# A Minibinder against an Alpha/Beta Hydrolase Fold Protein from Nocardia

The target is an alpha/beta hydrolase fold domain-containing protein from Nocardia, possibly one domain of it.

Target sequence: MRSRASRRSRTLRAVAAATIQPIAAAAPVEERTLPVARRIVDQVMCSVAPVLDGTTVERIRDGVDGELVCAELVRAANVGDPSAAILYVHGGGFVAGSARGYRGFASRLSMATRLPVLVVDYRLAPEYPSPAAQMDVVAAHQWLLNRGYDPDRVIISGDSAGGFLATDFALTNARIGALAPLGMVLFSPMADLRLGLASAAQRRSRDAFLSHALSAKAIRHFTAHPAELRIEPGLALPPTLIQYGGAEFFAPDAVALAERLHAAGAYCELQEWPDQTHVFQMMPALVPEARFAFGAVGRFTDAVLASAEASAS

Starting binder sequence: MTLEELEEDVLRVARLFAKLERQKESTVEEVSKKVGIPKEEAEEAYDVTVEGYRVYFGQILERQKREVEE

Predicted starting complex, target first:
């Protein structure tokens, strides 16, 4: 039997449930007021993931092949001068998120992997619908190559909508016959922008904030033609790690993406984190499991780096 | 998870919302001016968005509370 504090908690939960659905469905994605939501998203992210001590941030605003690259290069204190780097594509439903908001997350990814992390400040919908974000990811990748990183020494990484964009980059790269990235690391990736996979499993989701209605509104700003990621056999795809929360709305997307990678012959490690919510790694100040999740990423990237270095010898 | 760890998380969430409240007026003014919408409209969007996060983090803290009580 729960304590007297549990009665107060149930009352608070009941009040919150009565108010959440209409509010959450209305506010974060309307074009006129979306800039307000973007500011709050960034402030929330900075608060739940403070930048690690000793981290350096280089702000990038450079022209590459006629495109403007806006990004931040984040280096944790333990990063020397490695021959590899992470290209990070942030989440936020294609309509929110920024390199600035992701500094704390990126500092932890950088610390765990001992690699610099380039976080793309890609153009957001609805101001810049598809394919603006995709073009910005390509340009940021080229920026890393121009800085001296070989294509097979770049790890592509992203969360949520950024996981969709990161995977799309790897697929497009493989289809044109370009050299595969060193690896791919995805956090709670979206895989089906039609929301068919997530909607079919919605009854089991405990992710009340991130829902079909909210996601559909955000996706409509990004593209009039939502699609799912399809992976044909024979593509040269990088070894991939996918982490997802067992309780999140997009758990079915992560599972399906891993299955599609395996069916196409690509290596994919799928890690379920039971009872965790969407991109719980963004909240290391609140979710102690985030530290262990970053540790698993570090071990994965150590393995792909060691394999690449052994081959080069 | 310990009771002390839960209490620290509750305080951290409380500090987040206190910070959002302190920054509300300047954020609303800046966005209203930059986007060209009435301050009242920007303020309503601010309040609704913050309330969404209040519910979201409340659910996270409630799950943690159940774990401590178990």
């Amino acid at each position: 039997m729960r304590s007297r504090a549990s009665r107060r908690s149930r009352t608070l939960r009941a009040v919150a449930a009565a108010t959440i659905q209409p509010i959450a469905a209305a506010a974060p994605v309307e074009e006129r007021t979306l800039p307000v939501a973007r500011r709050i998203v960034d402030q929330v992210m900075c608060s739940v993931a403070p930048v690690l001590d000793g981290t350096t941030v280089e702000r990038i605003r450079d022209g590459v092949d006629g495109e403007l690259v806006c990004a931040e290069l984040v280096r944790a204190a333990n990063v020397g001068d490695p021959s590899a780097a992470i290209l990070y594509v942030h989440g936020g439903g294609f309509v929110a998120g920024s390199a600035r908001g992701y500094r704390g997350f990126a500092s932890r990814l950088s610390m765990a992997t001992r690699l610099p992390v380039l976080v793309v400040d890609y153009r957001l919908a609805p101001e810049y619908p598809s394919p603006a974000a995709q073009m910005d990811v390509v340009a940021a990748h080229q920026w890393l190559l121009n800085r001296g990183y070989d294509p097979d020494r770049v790890i592509i990484s992203g969360d949520s909508a950024g996981g969709f964009l990161a995977t799309d980059f790897a697929l497009t790269n493989a289809r044109i016959g370009a050299l595969a990235p060193l690896g791919m690391v995805l956090f709670s990736p979206m895989a089906d922008l039609r929301l068919g996979l997530a909607s079919a499993a919605q009854r089991r989701s405990r992710d009340a904030f991130l829902s079909h209605a909210l996601s559909a509104k955000a996706i409509r700003h990004f593209t009039a033609h939502p699609a799912e990621l399809r992976i044909e056999p024979g593509l040269a795809l990088p070894p991939t790690l996918i982490q997802y929360g067992g309780a999140e709305f997009f758990a079915p997307d992560a599972v399906a993406l891993a299955e599609r990678l395996h069916a196409a012959g690509a290596y994919c490690e799928l890690q379920e984190w039971p009872d965790q919510t969407h991109v719980f790694q963004m909240m290391p100040a609140l979710v102690p499991e985030a530290r262990f999740a970053f540790g698993a990423v570090g071990r994965f990237t150590d393995a792909v780096l060691a394999s690449a270095e052994a081959s080069a010898s | 998870m310990t009771l002390e760890e839960l209490e620290e998380d509750v305080l951290r969430v409380a500090r987040l919302f206190a910070k959002l409240e302190r920054q509300k007026e300047s954020t609303v003014e800046e966005v209203s001016k930059k986007v060209g919408i009435p301050k009242e409209e920007a303020e309503e969007a601010y309040d609704v968005t913050v309330e969404g996060y209040r519910v979201y983090f409340g659910q996270i803290l409630e799950r943690q509370k159940r774990e401590v009580e178990e």

The structures and the binding outcomes below are all computed predictions; nothing here was measured.

## Y53D/F57L

The first mutant changes two helix 2 residues of the starting design. Y53 lies against the target's I40 and V44, and F57 reaches V44, V48 and L286. The edits put an acid at 53 and a smaller, non-aromatic side chain at 57.

The double mutant ranks far worse in the prediction, so the starting design remains the one to beat. The model finds no reliable placement for it, leaving no new contacts to read. A charged aspartate among greasy target residues is a likely problem, but the two edits came together and their shares cannot be separated.

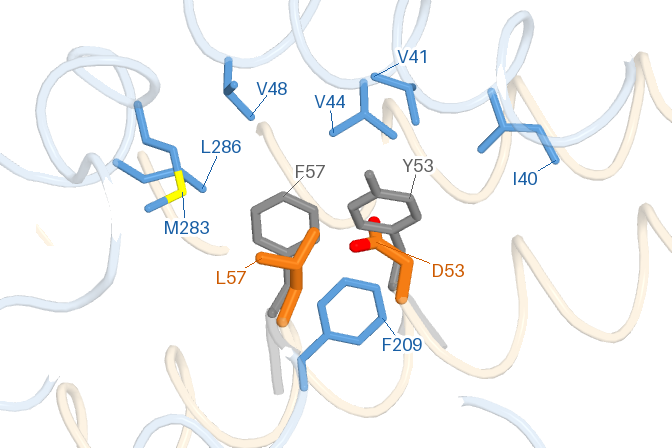
Y53D/F57L laid onto the earlier design's pose, with old side chains in gray, new ones in orange and the target's I40, V41, V44, V48, F209, M283 and L286 in blue. Only one of the repeated predictions is pictured each time, with dashes for its possible hydrogen bonds; only those that persist from model to model count as bonds in the text.

## Q59A

Q59, on helix 2, sits at the margin of the interface and makes only marginal contact with the target's I20. The edit trims its polar side chain to a methyl group.

This mutant comes out far behind in the prediction and is not kept. Its modelled complex is not dependable either. The slight contact lost does not explain so large a drop, and the cause stays open.

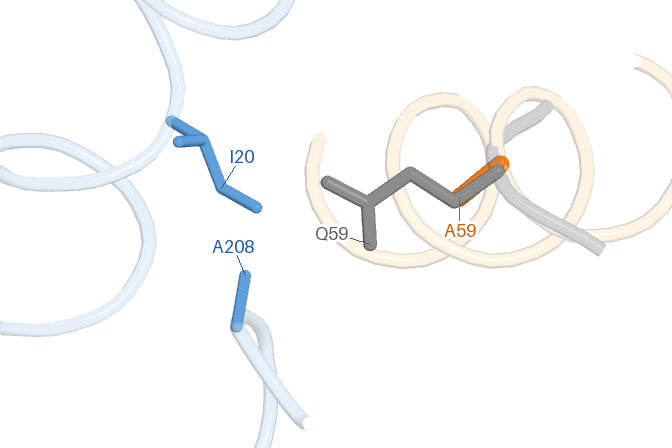
Q59A laid onto the earlier design's pose, near the target's I20 and A208.

## I37R

I37 is in the loop between the binder's helices, where it rests against the target's R32. The edit replaces this oily side chain with a long, positively charged one.

The change is expected to hurt badly, and the starting design stays in place. No trustworthy arrangement of the complex emerges. A plausible reason is charge: the new arginine would face the target's own arginine, and like charges repel.

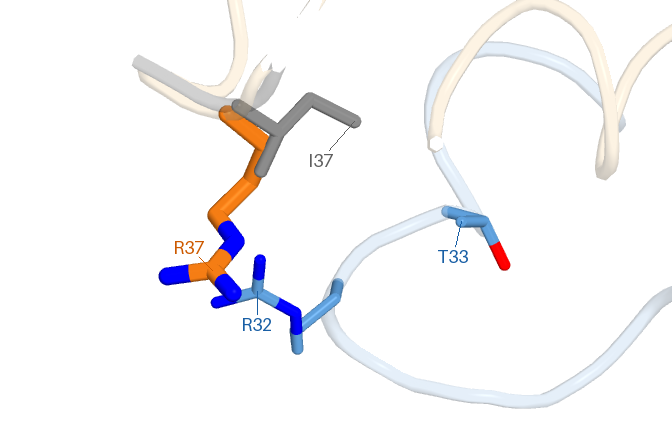
I37R laid onto the earlier design's pose, with the target's R32 and T33.

## Y53I

Here position 53 changes alone. The tyrosine touching the target's I40 and V44 becomes isoleucine, which is still hydrophobic but has no aromatic ring.

The mutant ranks far worse, and the edit is dropped. Again the model cannot place the complex with confidence. Isoleucine brings no charge, so charge cannot be the trouble this time; losing the broad, flat ring may be.

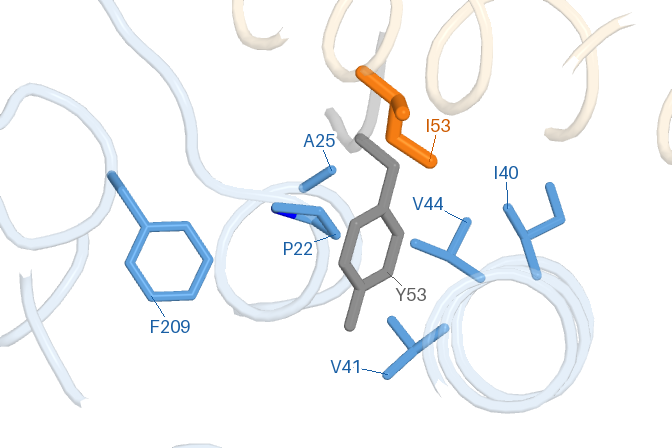
Y53I beside the target's P22, A25, I40, V41, V44 and F209.

## E30R/Y46H

E30, on helix 1, forms a salt bridge with the target's R39. Y46, on helix 2, lies against V36 and I40. The edits reverse the charge at 30 and put a smaller, more polar ring at 46.

Together they land far behind in the prediction, and neither is carried forward. The pose is too uncertain to show what replaces the old contacts. Arginine facing the target's R39 would probably turn attraction into repulsion, though the histidine may contribute too.

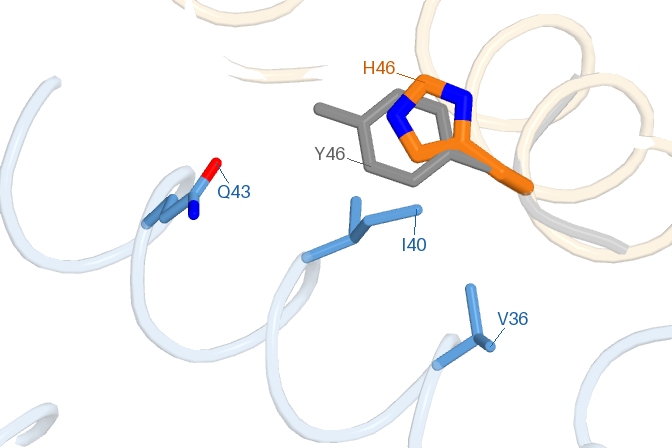
Y46H, one of this mutant's two edits, laid onto the earlier design's pose with the target's V36, I40 and Q43.

## K34E/T49I

K34, near the end of helix 1, has no steady contact with the target. T49, on helix 2, touches A37 and I40. One edit swaps a positive charge for a negative one; the other swaps a small, partly polar side chain for a larger, fully hydrophobic one.

This mutant comes out far ahead in the prediction and becomes the best design so far. E34 now forms a salt bridge with the target's R39, and I49 touches P28 and V36 as well as A37 and I40. Elsewhere, K19 gains a hydrogen bond to Q43, while A45 loses its contact with V36. Opposite charge at 34 and added oily surface at 49 both suit their surroundings, but the pair was not split, so neither can claim the gain.

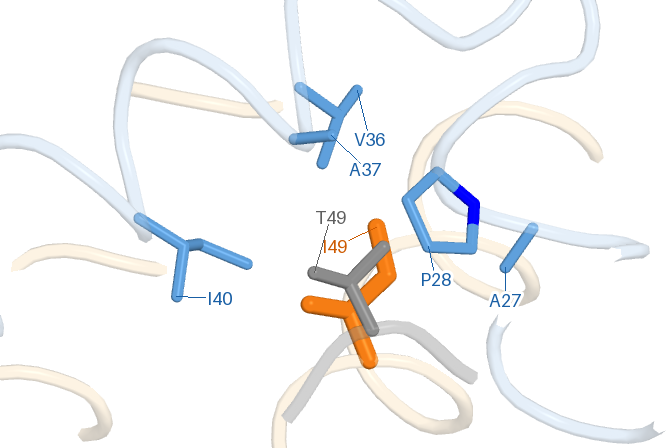
T49I, one of this mutant's two edits, with the target's A27, P28, V36, A37 and I40.

## Y46M/I49Y

Both edits fall on helix 2. Y46 touches the target's V36 and I40, and I49 covers P28, V36, A37 and I40. Methionine at 46 is flexible and non-aromatic; tyrosine at 49 is bulky and carries a hydroxyl.

The mutant ranks far worse, so K34E/T49I stays the best design so far. M46 keeps both of its predecessor's contacts. Y49 hydrogen-bonds to the backbone of P28 and still touches P28 and A37, but no longer V36 or I40. The binder's pose shifts, and K19 loses its hydrogen bond to Q43. Tyrosine may simply be too large for the place isoleucine fills, although the paired edit leaves this unproven.

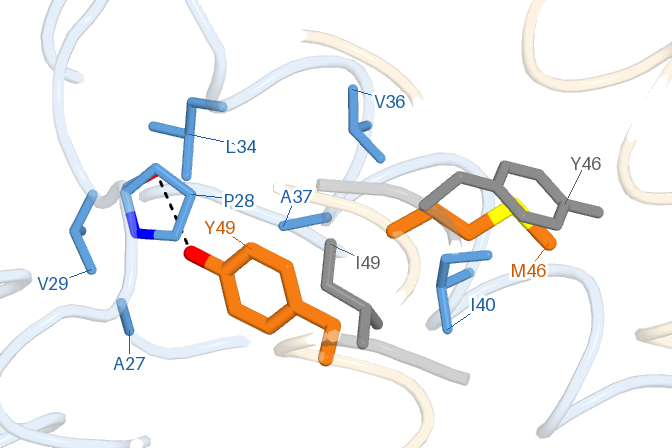
Y46M/I49Y with the target's A27, P28, V29, L34, V36, A37 and I40.

## K19R/A45L

K19, on helix 1, lies against the target's Q43 and hydrogen-bonds to it. A45, on helix 2, touches T33. The first edit keeps the positive charge on a different side chain; the second enlarges a very small residue.

The pair is expected to hurt greatly, and the design is left unchanged. No reliable pose comes with it. Since K19R is conservative in charge, crowding by leucine at 45 is the easier suspicion, but the two edits were never tested apart.

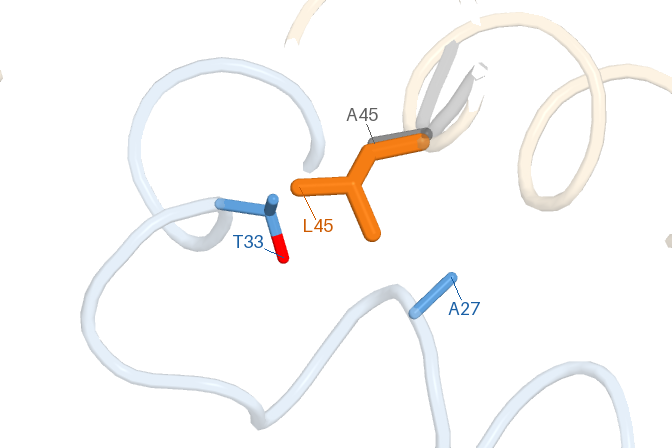
A45L, one of this mutant's two edits, laid onto the earlier design's pose with the target's A27 and T33.

## L20Q

L20, on helix 1, rests against the target's Q43. Glutamine is similar in length but polar, and might be imagined pairing with the glutamine opposite.

In the prediction the mutant falls far behind, and L20 is retained. The modelled complex is not reliable enough to show whether any such pairing forms. Giving up a hydrophobic side chain for a polar one is the probable cost.

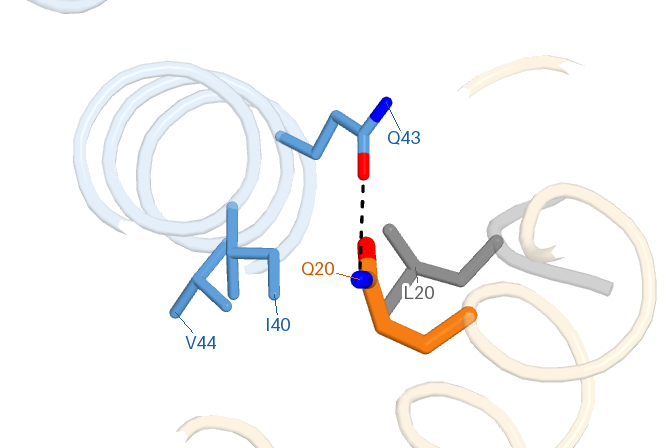
L20Q with the target's I40, Q43 and V44.

## Y53F

Position 53 comes up once more, with Y53 touching the target's I40 and V44. Phenylalanine keeps the aromatic ring and removes only the hydroxyl.

Small as it is, the edit ranks far worse, and Y53 stays. F53 touches the same two residues, I40 and V44, so the contacts do not explain the result. Keeping the ring is evidently not enough by itself in this version of the design.

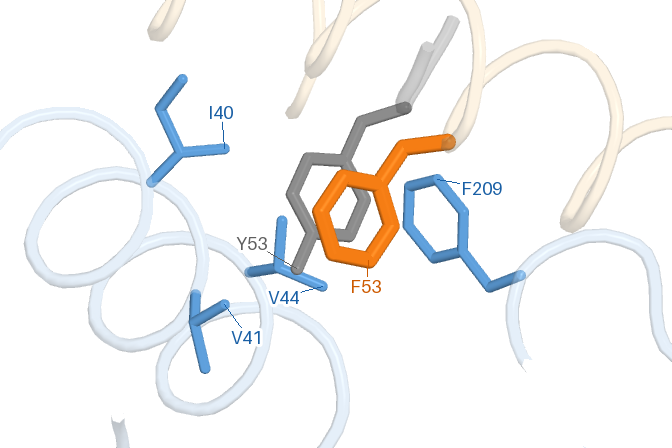
Y53F with the target's I40, V41, V44 and F209.

## D9N

D9 sits near the start of helix 1, against the target's L286. Asparagine has nearly the same shape but swaps the negative charge for a neutral amide.

This mutant ranks better, a plain gain, and becomes the best design so far. N9 still touches L286 and now hydrogen-bonds to its backbone, while M1 gains contact with P288. An uncharged amide probably suits this spot better, since it can hydrogen-bond without setting a full charge beside a leucine.

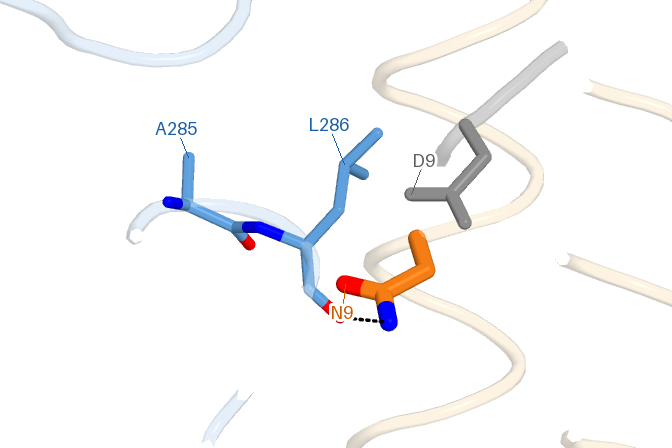
D9N with the target's A285 and L286.

## Y53F again

The same edit is now made on the design carrying D9N. In this setting Y53 touches the target's I23 as well as I40 and V44.

This time the mutant comes out ahead in the prediction, again by a plain margin, and it is carried forward. F53 touches P22, I40, V41 and V44, giving up I23. A ring without a hydroxyl fits these oily neighbors, but that was equally true before. The reversal suggests that the edit depends on the rest of the design, and the contacts do not show how.

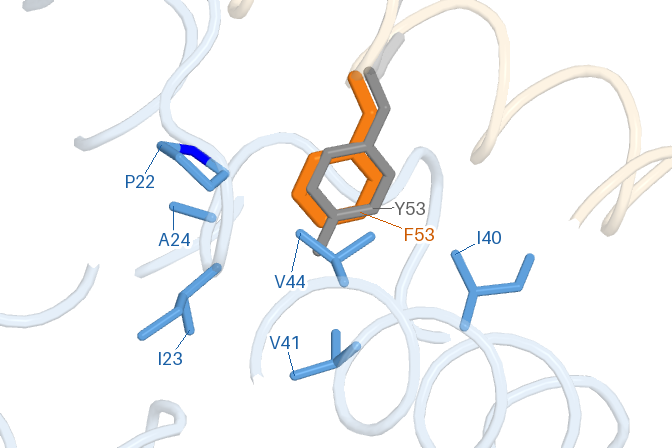
Y53F on the D9N design, with the target's P22, I23, A24, I40, V41 and V44.

## T27D

T27, on helix 1, touches the target's R39, the same arginine that E30 and E34 engage. Aspartate would bring a third acid to it.

The mutant ranks worse, though not drastically, and T27 is kept. D27 does form the salt bridge with R39 and keeps its contact there. One likely reason for the loss is that R39 is already well supplied with negative charge, so another acid adds repulsion between the binder's own side chains.

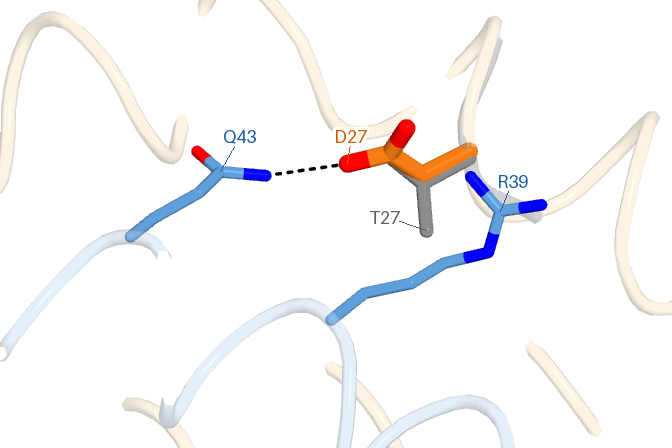
T27D, with the old binder laid onto the new pose, near the target's R39 and Q43.

## V31Y

V31, on helix 1, lies against the target's P35 and V36. Tyrosine is much larger and adds a hydroxyl.

The change is expected to hurt severely and is rejected. Y31 still touches P35 and V36, and Y56 picks up A208, but T27 loses R39 and I49 loses V36. The bulkier side chain may be disturbing its neighbors, costing more than it adds.

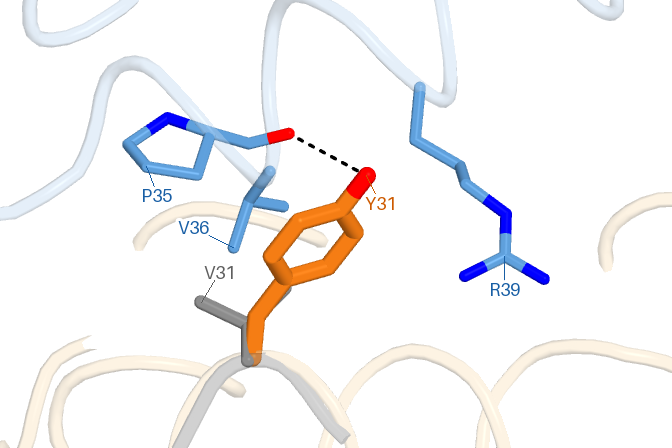
V31Y, with the old binder laid onto the new pose, near the target's P35, V36 and R39.

## The best design overall

The overall best is the mutant from the second Y53F trial. It carries K34E, T49I, D9N and Y53F, and is predicted to bind far better than the starting design.

Final binder sequence: MTLEELEENVLRVARLFAKLERQKESTVEEVSKEVGIPKEEAEEAYDVIVEGFRVYFGQILERQKREVEE

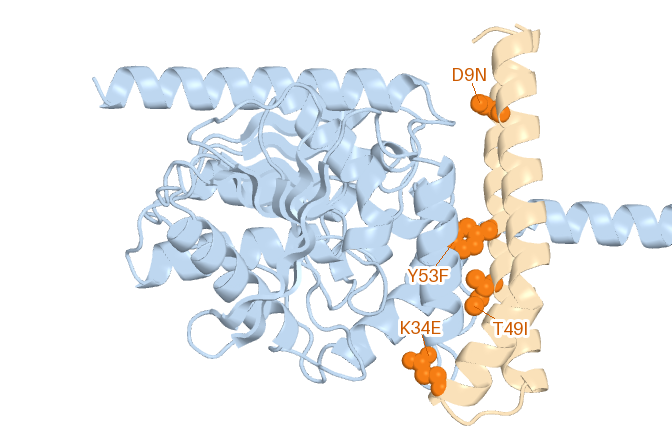
The whole final complex, with the target in pale blue, the binder in pale orange and the side chains that differ from the start as orange spheres.

## What this target wants from a binder

The predictions favor a hydrophobic core facing the target's V36, A37, I40, V44 and L286. On helix 2, Y46, I49, F53 and F57 supply it; on helix 1, V13, L16, L20 and V31 do. Size matters as much as oiliness: valine is favored over tyrosine at 31, and isoleucine appears to suit 49 better than tyrosine, though that comparison came with a second edit. At 53, isoleucine fared badly, as did aspartate in a paired mutant. Phenylalanine is favored there only in the design that already carries D9N.

Around that core, charge should complement the target. Acids at 30 and 34 pair with R39, and E41 pairs with R32. The predictions speak against arginine at 37, and probably at 30, where the evidence comes from a double mutant. They also speak against a further acid at 27, even though it forms a salt bridge.

At the L286 end, a neutral asparagine at 9 is preferred to aspartate. Q59 is best left alone, for reasons the contacts do not reveal. The broader lesson is that an added contact does not guarantee a better prediction, and that an edit which fails in one version of a design can succeed in another.